User: The target is the lactose-specific phosphotransferase enzyme IIA component from Mycoplasmatota: MENKIEQHCFEIISFSGGAKALFLEAVDLAMEFKFEEAAAKIKEGKDILKQGHQAHAELLTMDVNGEMPHMPLLLVHAEDQFMSSEDALTLANKTLKLMKVISEKLK

The starting binder is a nanobody: ELQLVESGGGLVQAGGSLTVSCAASGFTFSRQELGWSRQAPGKERELVAYIRRDGFTNYEDTVKGRFTISRDNAKNTLYLQMNSLKPEDTAMYYCARLTVLSGGKKYWGQGTQVTVSG

Folding the sequences together gives this model.
């Protein structure tokens, strides 16, 4: 039970970290007007984040069944990394949109 | 105070369709991960589907392709459209605010009964 929770937490942390790195790369690419490369990094990051979603879904299922009576620090850390990666995705998309607008105005 | 009120349950024939809904209040609806769980008699509660604030959805394998979760942030309402219903879908369906950081707290409503005959 706790080993399974720990496993899912580490999976979430790993996939969230990998996805966030790609979303931050996409921001850098968008700021350089490399829009196709930025979009490709966002897509790659989203594909990795889906694996984090699966591990997160397992934890939600355990919670629904009453199998998560505690809130250990590892679980809190996994959740904050997961949310951080989702926020990075949102900002990467907004940055890409903004830089496209700026690119058009510079023409 | 957080409130989740399910409705729309009923008796339906196998192969039929039904939509259940959940009215939510007492929290910022658009910023929450929400889902549907169900509990059949003598069985453990199971997570059926959930939807994230960015629109990503996840489904339990046995309902994938048949059920669709959605939400209307303007109405603070969560929906579960259930198609091609089977007798094994018979259960009490609960709307839930989902978090792995529950600390043992339960964030779901009273439920709405779905009964599939035949």
């Amino acid at each position: 039970m706790e080993n399974k929770i720990e496993q899912h937490c580490f999976e979430i942390i790993s996939f969230s970290g990998g996805a966030k790195a790609l979303f931050l790369e996409a921001v850098d690419l968008a700021m350089e007007f490399k829009f196709e490369e930025a979009a490709a990094k966002i897509k790659e990051g989203k594909d990795i984040l889906k694996q984090g979603h699966q591990a997160h879904a397992e934890l939600l299922t355990m919670d629904v069944n009453g199998e998560m009576p505690h809130m250990p620090l590892l679980l809190v850390h996994a959740e904050d990394q997961f949310m951080s990666s989702e926020d990075a995705l949102t900002l990467a998309n907004k940055t890409l949109k903004l830089m496209k607008v700026i690119s058009e105005k510079l023409k | 105070e957080l409130q989740l009120v399910e409705s729309g349950g009923g008796l339906v024939q196998a192969g039929g369709s039904l939509t259940v809904s959940c009215a939510a209040s007492g929290f910022t609806f658009s910023r929450q991960e929400l889902g549907w769980s169900r509990q059949a008699p003598g069985k453990e509660r199971e997570l059926v589907a959930y939807i994230r604030r960015d629109g990503f959805t996840n489904y339990e394998d046995t309902v994938k392709g048949r059920f669709t979760i959605s939400r209307d942030n303007a109405k603070n309402t969560l929906y579960l459209q259930m198609n091609s219903l089977k007798p094994e879908d018979t259960a009490m369906y609960y709307c839930a605010r989902l978090t792995v950081l529950s600390g043992g707290k339960k964030y779901w409503g009273q439920g709405t009964q779905v009964t599939v005959s035949g």

Where is the site?

Expert: It covers helical stretches between target K46 and T90, plus the loop from M68 to M71. Numbering is sequential along each chain, with no antibody scheme. Every structure and outcome here is computed, and nothing is measured in a lab. Each mutant builds on the reference, meaning the best design so far.

User: Before I order V100→L, does it hurt binding?

Expert: Yes, predicted binding suffers. Leucine lengthens this CDR3 side chain, but neither the start nor the mutant docks reliably, so contacts cannot explain the loss.

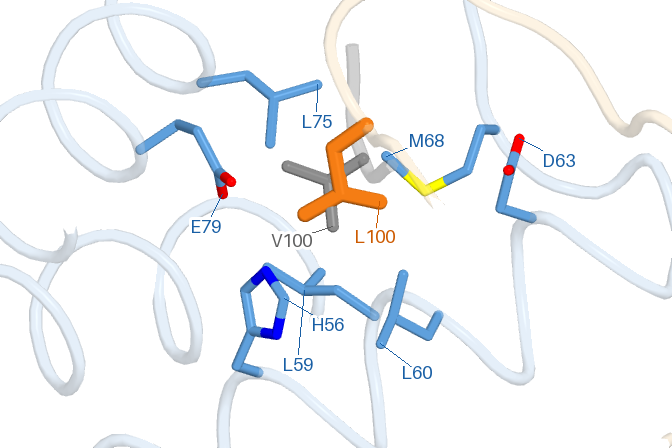
V100→L near target H56, L59, L60 and L75, with the old side chain gray, the new one orange and target residues blue. Dashes in these pictures mark polar contacts in a single prediction; the text counts only contacts that most of the models share.

User: How does T28→L compare with the reference?

Expert: It probably outperforms it, and becomes the new reference. This CDR1 position turns from polar to hydrophobic, yet L28 makes no lasting target contact, so the cause is unclear.

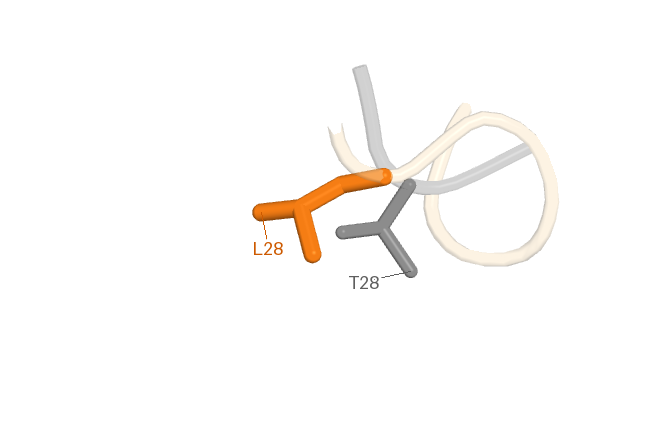
T28→L, with no target residue close enough to draw.

User: Do Y50→F and L98→Y together improve the fit?

Expert: No, predicted binding worsens sharply, leaving no reliable pose. In the reference, Y50 in CDR2 rests against target A57 and L60, while L98 in CDR3 grazes target L60 and V64. The lost hydroxyl, the added bulk or both could be responsible.

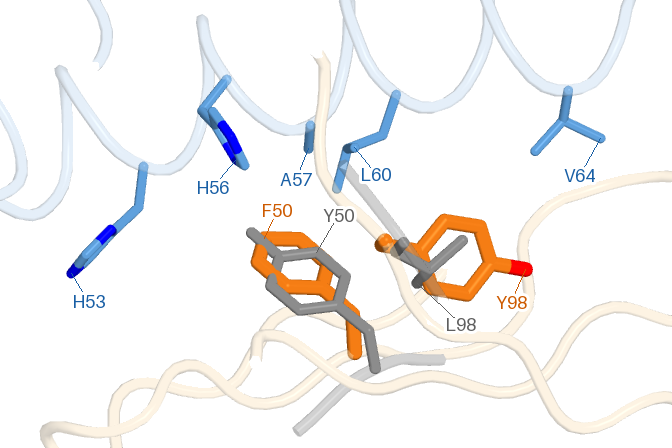
Y50→F and L98→Y near target A57, L60 and V64.

User: Is the binder worse after T99→N?

Expert: Yes, it is predicted to bind far worse. T99 in CDR3 lightly touches target L60 and D63, and the mutant has no settled placement. Threonine's branched shape may support the loop in a way asparagine cannot.

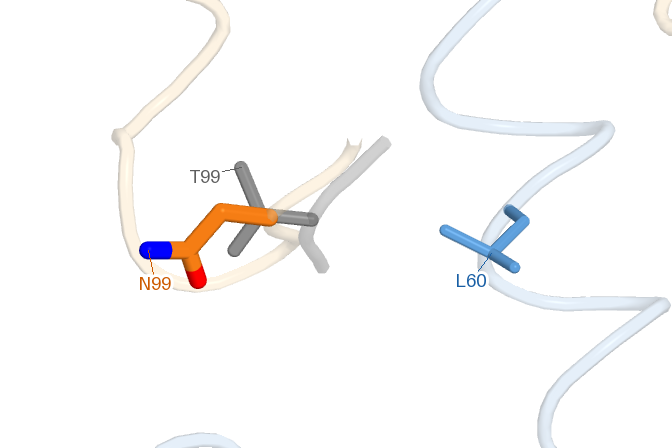
T99→N beside target L60.

User: Would ordering T99→M with G104→L cost me binding?

Expert: Yes, predicted binding suffers badly, and docking becomes uncertain. Methionine replaces the lightly touching threonine, while leucine replaces a CDR3 glycine whose backbone hydrogen-bonds to that of target M68. A side chain there might distort the pairing, but the two changes are not separated.

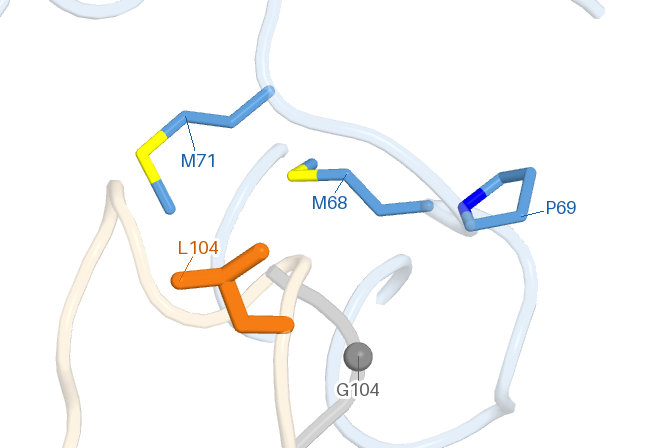
G104→L near target M68, P69 and M71.

User: Evaluate R53→K against the reference.

Expert: It probably underperforms. R53 in CDR2 brushes target M83, E86 and D87, whereas the mutant lacks a dependable pose. Lysine keeps the charge, so arginine's reach or broad hydrogen-bonding tip may matter at this acidic patch.

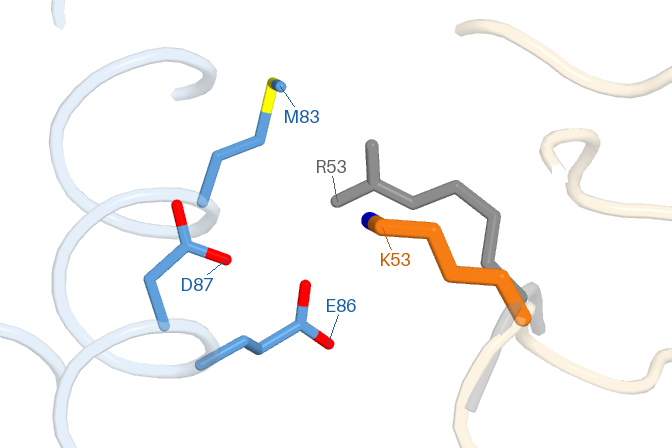
R53→K near target M83, E86 and D87.

User: Does V100→W improve complementarity?

Expert: No, modelled binding is much worse. In the current reference, V100 nestles among target H56, L59, L60, L75 and E79. Tryptophan gives no convincing pose, perhaps because its rings overfill that space.

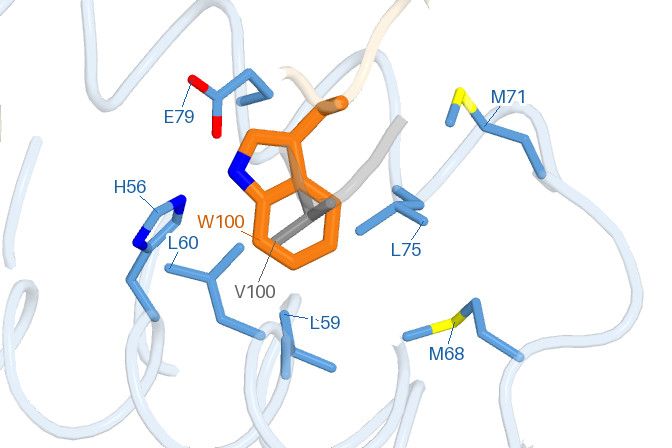
V100→W among target H56, L59, L60, L75 and E79.

User: Does V100→E make a worse binder than the reference?

Expert: Yes, far worse in the prediction, with no trustworthy placement. Glutamate would bring a charge among the target leucines that valine contacts, and near target E79, which is probably unfavorable on both counts.

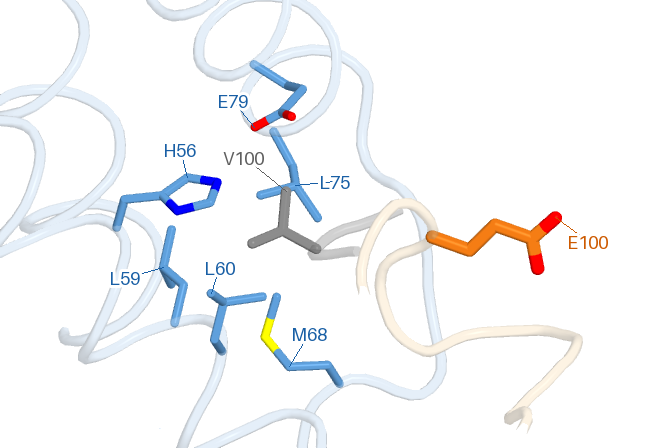
V100→E laid onto the reference pose, near target L59, L60, L75 and E79.

User: Before V100→M goes on the order sheet, does it hurt?

Expert: Yes, expected binding falls steeply, and no clear pose remains. Methionine is hydrophobic like valine but longer, which suggests that this leucine-lined spot selects for shape as well.

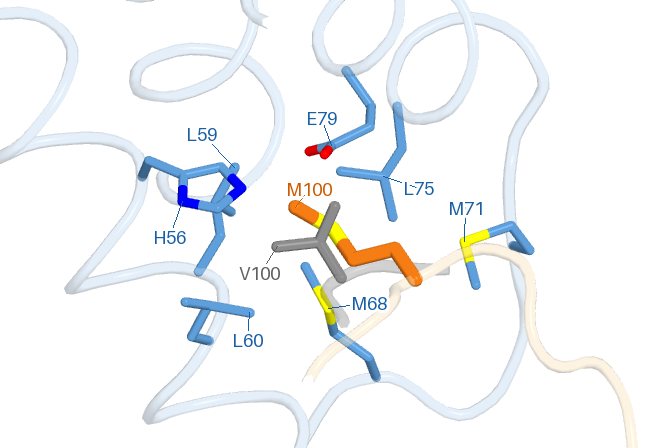
V100→M among target L59, L60, M68, M71 and L75.

User: How does S102→Y measure up?

Expert: It probably falls far below the reference. S102 in CDR3 hydrogen-bonds to target D63, while the mutant cannot be placed confidently. Tyrosine carries its hydroxyl much farther out, likely too far to preserve that bond.

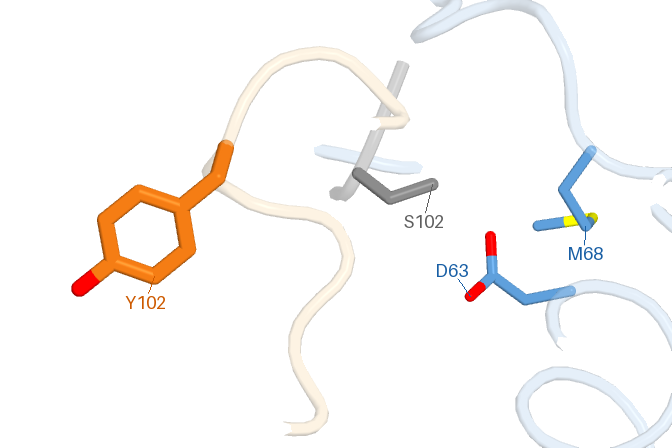
S102→Y laid onto the reference pose, near target D63 and M68.

User: Does G103→R make the surfaces fit better?

Expert: No, predicted binding worsens greatly. G103 in CDR3 skims the target loop from M68 to M71. With arginine the docking is unresolved, possibly because this turn needs glycine's small size or flexibility.

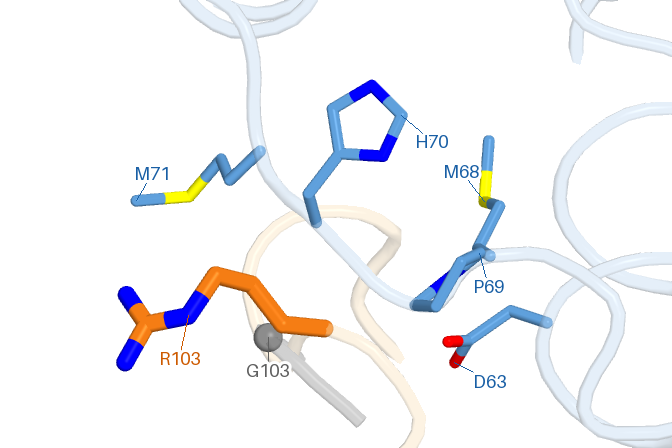
G103→R near target M68, P69, H70 and M71.

User: Is binding weaker after V100→R?

Expert: Yes, it is computed to be much weaker, without a credible pose to replace valine's packing. Arginine is long and charged. Since leucine, tryptophan, glutamate and methionine also lose, valine's compact, branched shape seems the common requirement.

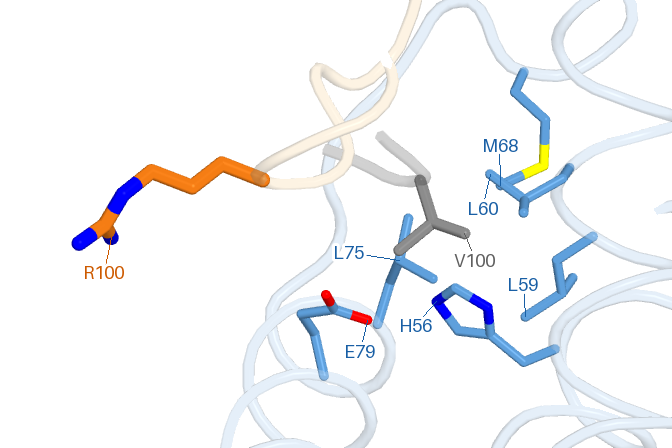
V100→R laid onto the reference pose, near target H56, L60, L75 and E79.

User: If I order E33→Y, does binding suffer?

Expert: No, it is predicted to help greatly, and this mutant becomes the reference. E33 in CDR1 only grazes target H56. Y33 lies against target H56, L60, M83 and E86 and hydrogen-bonds to E86, so it plausibly fills space while removing a negative charge near an acidic patch.

Elsewhere, binder L47 gains packing against target V64, and binder R53 now rests on target M83 and hydrogen-bonds to its backbone. Binder D54 no longer sits close to the like-charged target E86, though a backbone hydrogen bond from binder R45 to target N65 is lost.

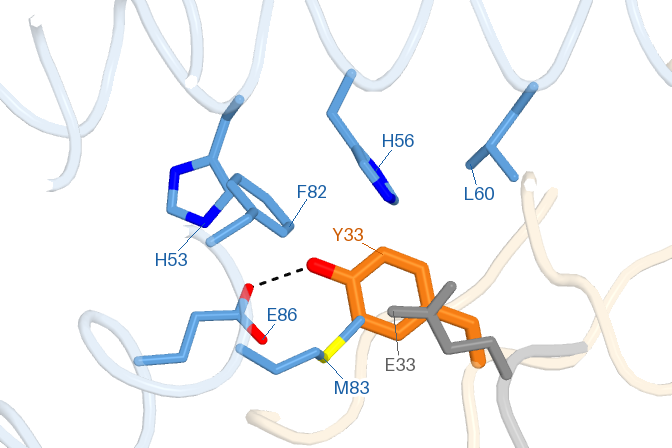
E33→Y near target H56, L60, M83 and E86.

User: Assess L101→Y with S102→A against that reference.

Expert: The pair probably underperforms by a wide margin, with no dependable docking. L101 in CDR3 sits against target M71, L75, V76 and E79, where tyrosine may be too bulky. Alanine lacks the hydroxyl that S102 offers target D63. Either change could explain the drop.

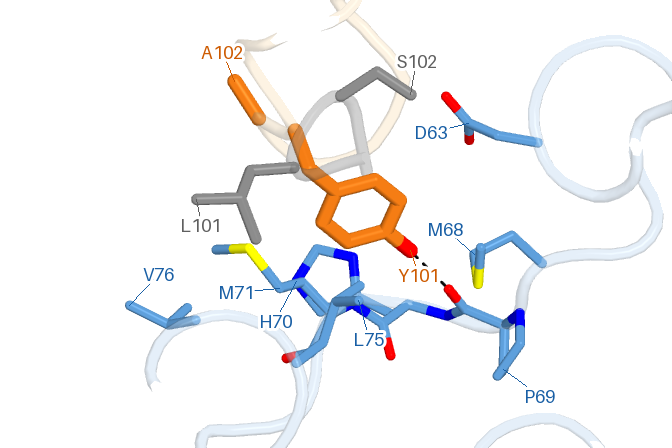
L101→Y and S102→A near target D63, M71, L75 and V76.

User: Does G103→L improve the interface?

Expert: No, modelled binding is far poorer. Glycine's light contact with target M68, P69 and H70 gives way to an uncertain pose. Leucine and arginine both lose here, pointing to size or backbone geometry more than charge.

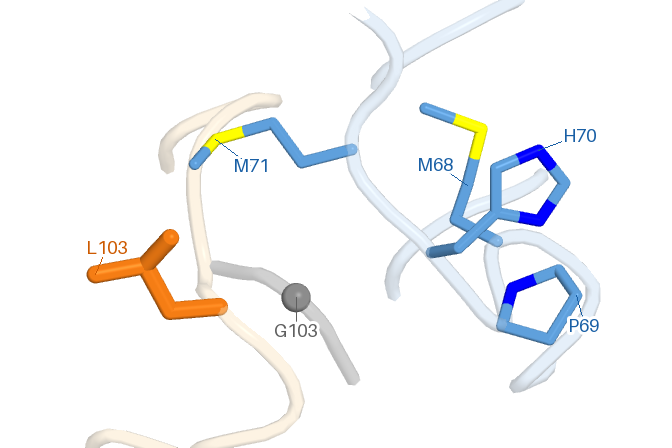
G103→L beside target M68, P69, H70 and M71.

User: Is the binder worse with F56→K and Y107→H?

Expert: No, it is predicted to bind better, and both changes enter the reference. Neither F56 in CDR2 nor Y107 in CDR3 contacts the target consistently, and H107 does not either. K56 sits near the like-charged target K46, and binder R52 loses a hydrogen bond to target H53. These contacts do not explain the gain, and neither change can be credited alone.

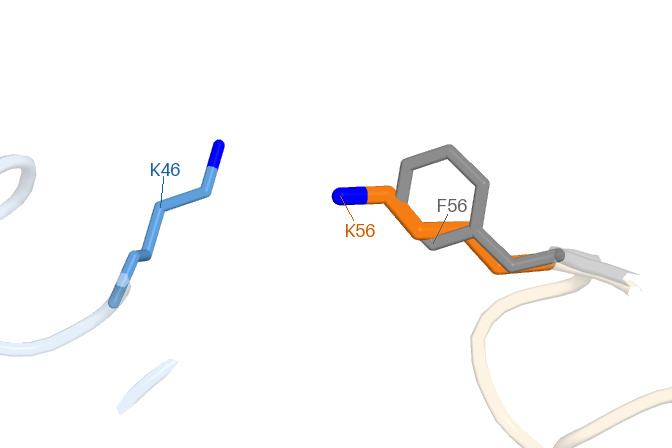
F56→K near target K46.

User: Before I add R52→M to the order, does it hurt binding?

Expert: Yes, predicted binding suffers greatly. Both side chains lean on target H53 from CDR2, but the mutant loses binder L47's packing against target L60, binder Y50's against target A57, and binder R53's hydrogen bond to the target M83 backbone. Arginine may help keep this whole face seated.

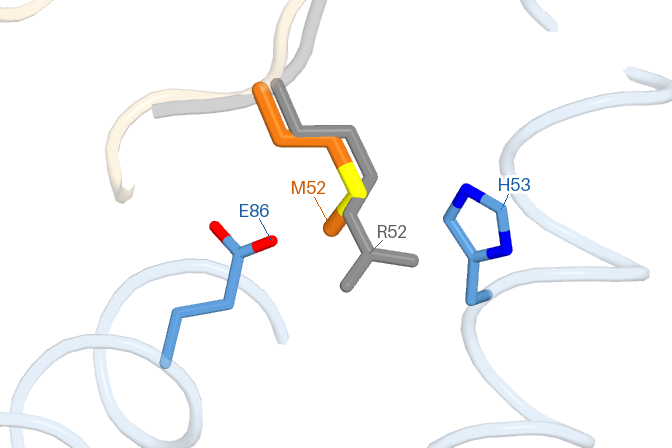
R52→M near target H53 and E86.

User: Which design comes out best?

Expert: The one carrying T28→L, E33→Y, F56→K and Y107→H. It is predicted to bind far better than the start, with moderate confidence in its interface.

Its sequence is: ELQLVESGGGLVQAGGSLTVSCAASGFLFSRQYLGWSRQAPGKERELVAYIRRDGKTNYEDTVKGRFTISRDNAKNTLYLQMNSLKPEDTAMYYCARLTVLSGGKKHWGQGTQVTVSG

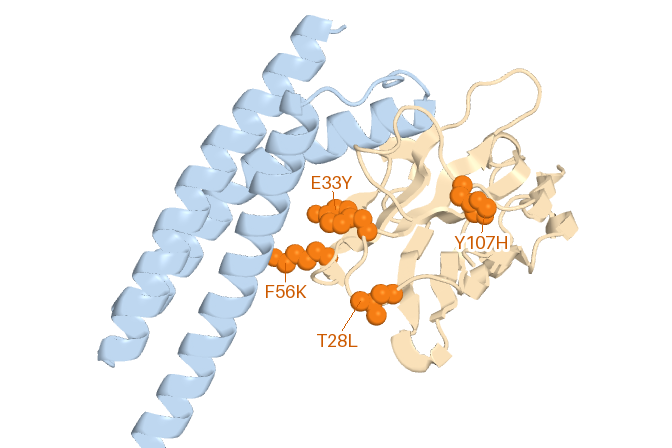
The whole final complex, with the target pale blue, the binder pale orange and side chains that differ from the start as orange spheres.

User: What does this target want from a binder?

Expert: The predictions favor a closely fitting CDR3: compact V100 among the target's leucines, hydrophobic L101 by target M71 and V76, and small, polar S102 bonded to target D63. Glycines at binder 103 and 104 follow the target loop, though the evidence for L101 and G104 comes only from paired changes.

They also favor tyrosine at binder 33, for packing and a hydrogen bond, and arginines at 52 and 53, the latter forming salt bridges with target E86 and D87. Around this core, binder Y50 and framework L47 cover target L60, while framework R45, L47 and W108 meet target V64. Binder K106 pairs with target D63, and binder R31 hydrogen-bonds to target T90.

The predictions argue against larger or charged residues at binder 100, bulk at 102 or 103, glutamate at 33, and replacing T99, R52 or R53, even with something as similar as lysine for R53.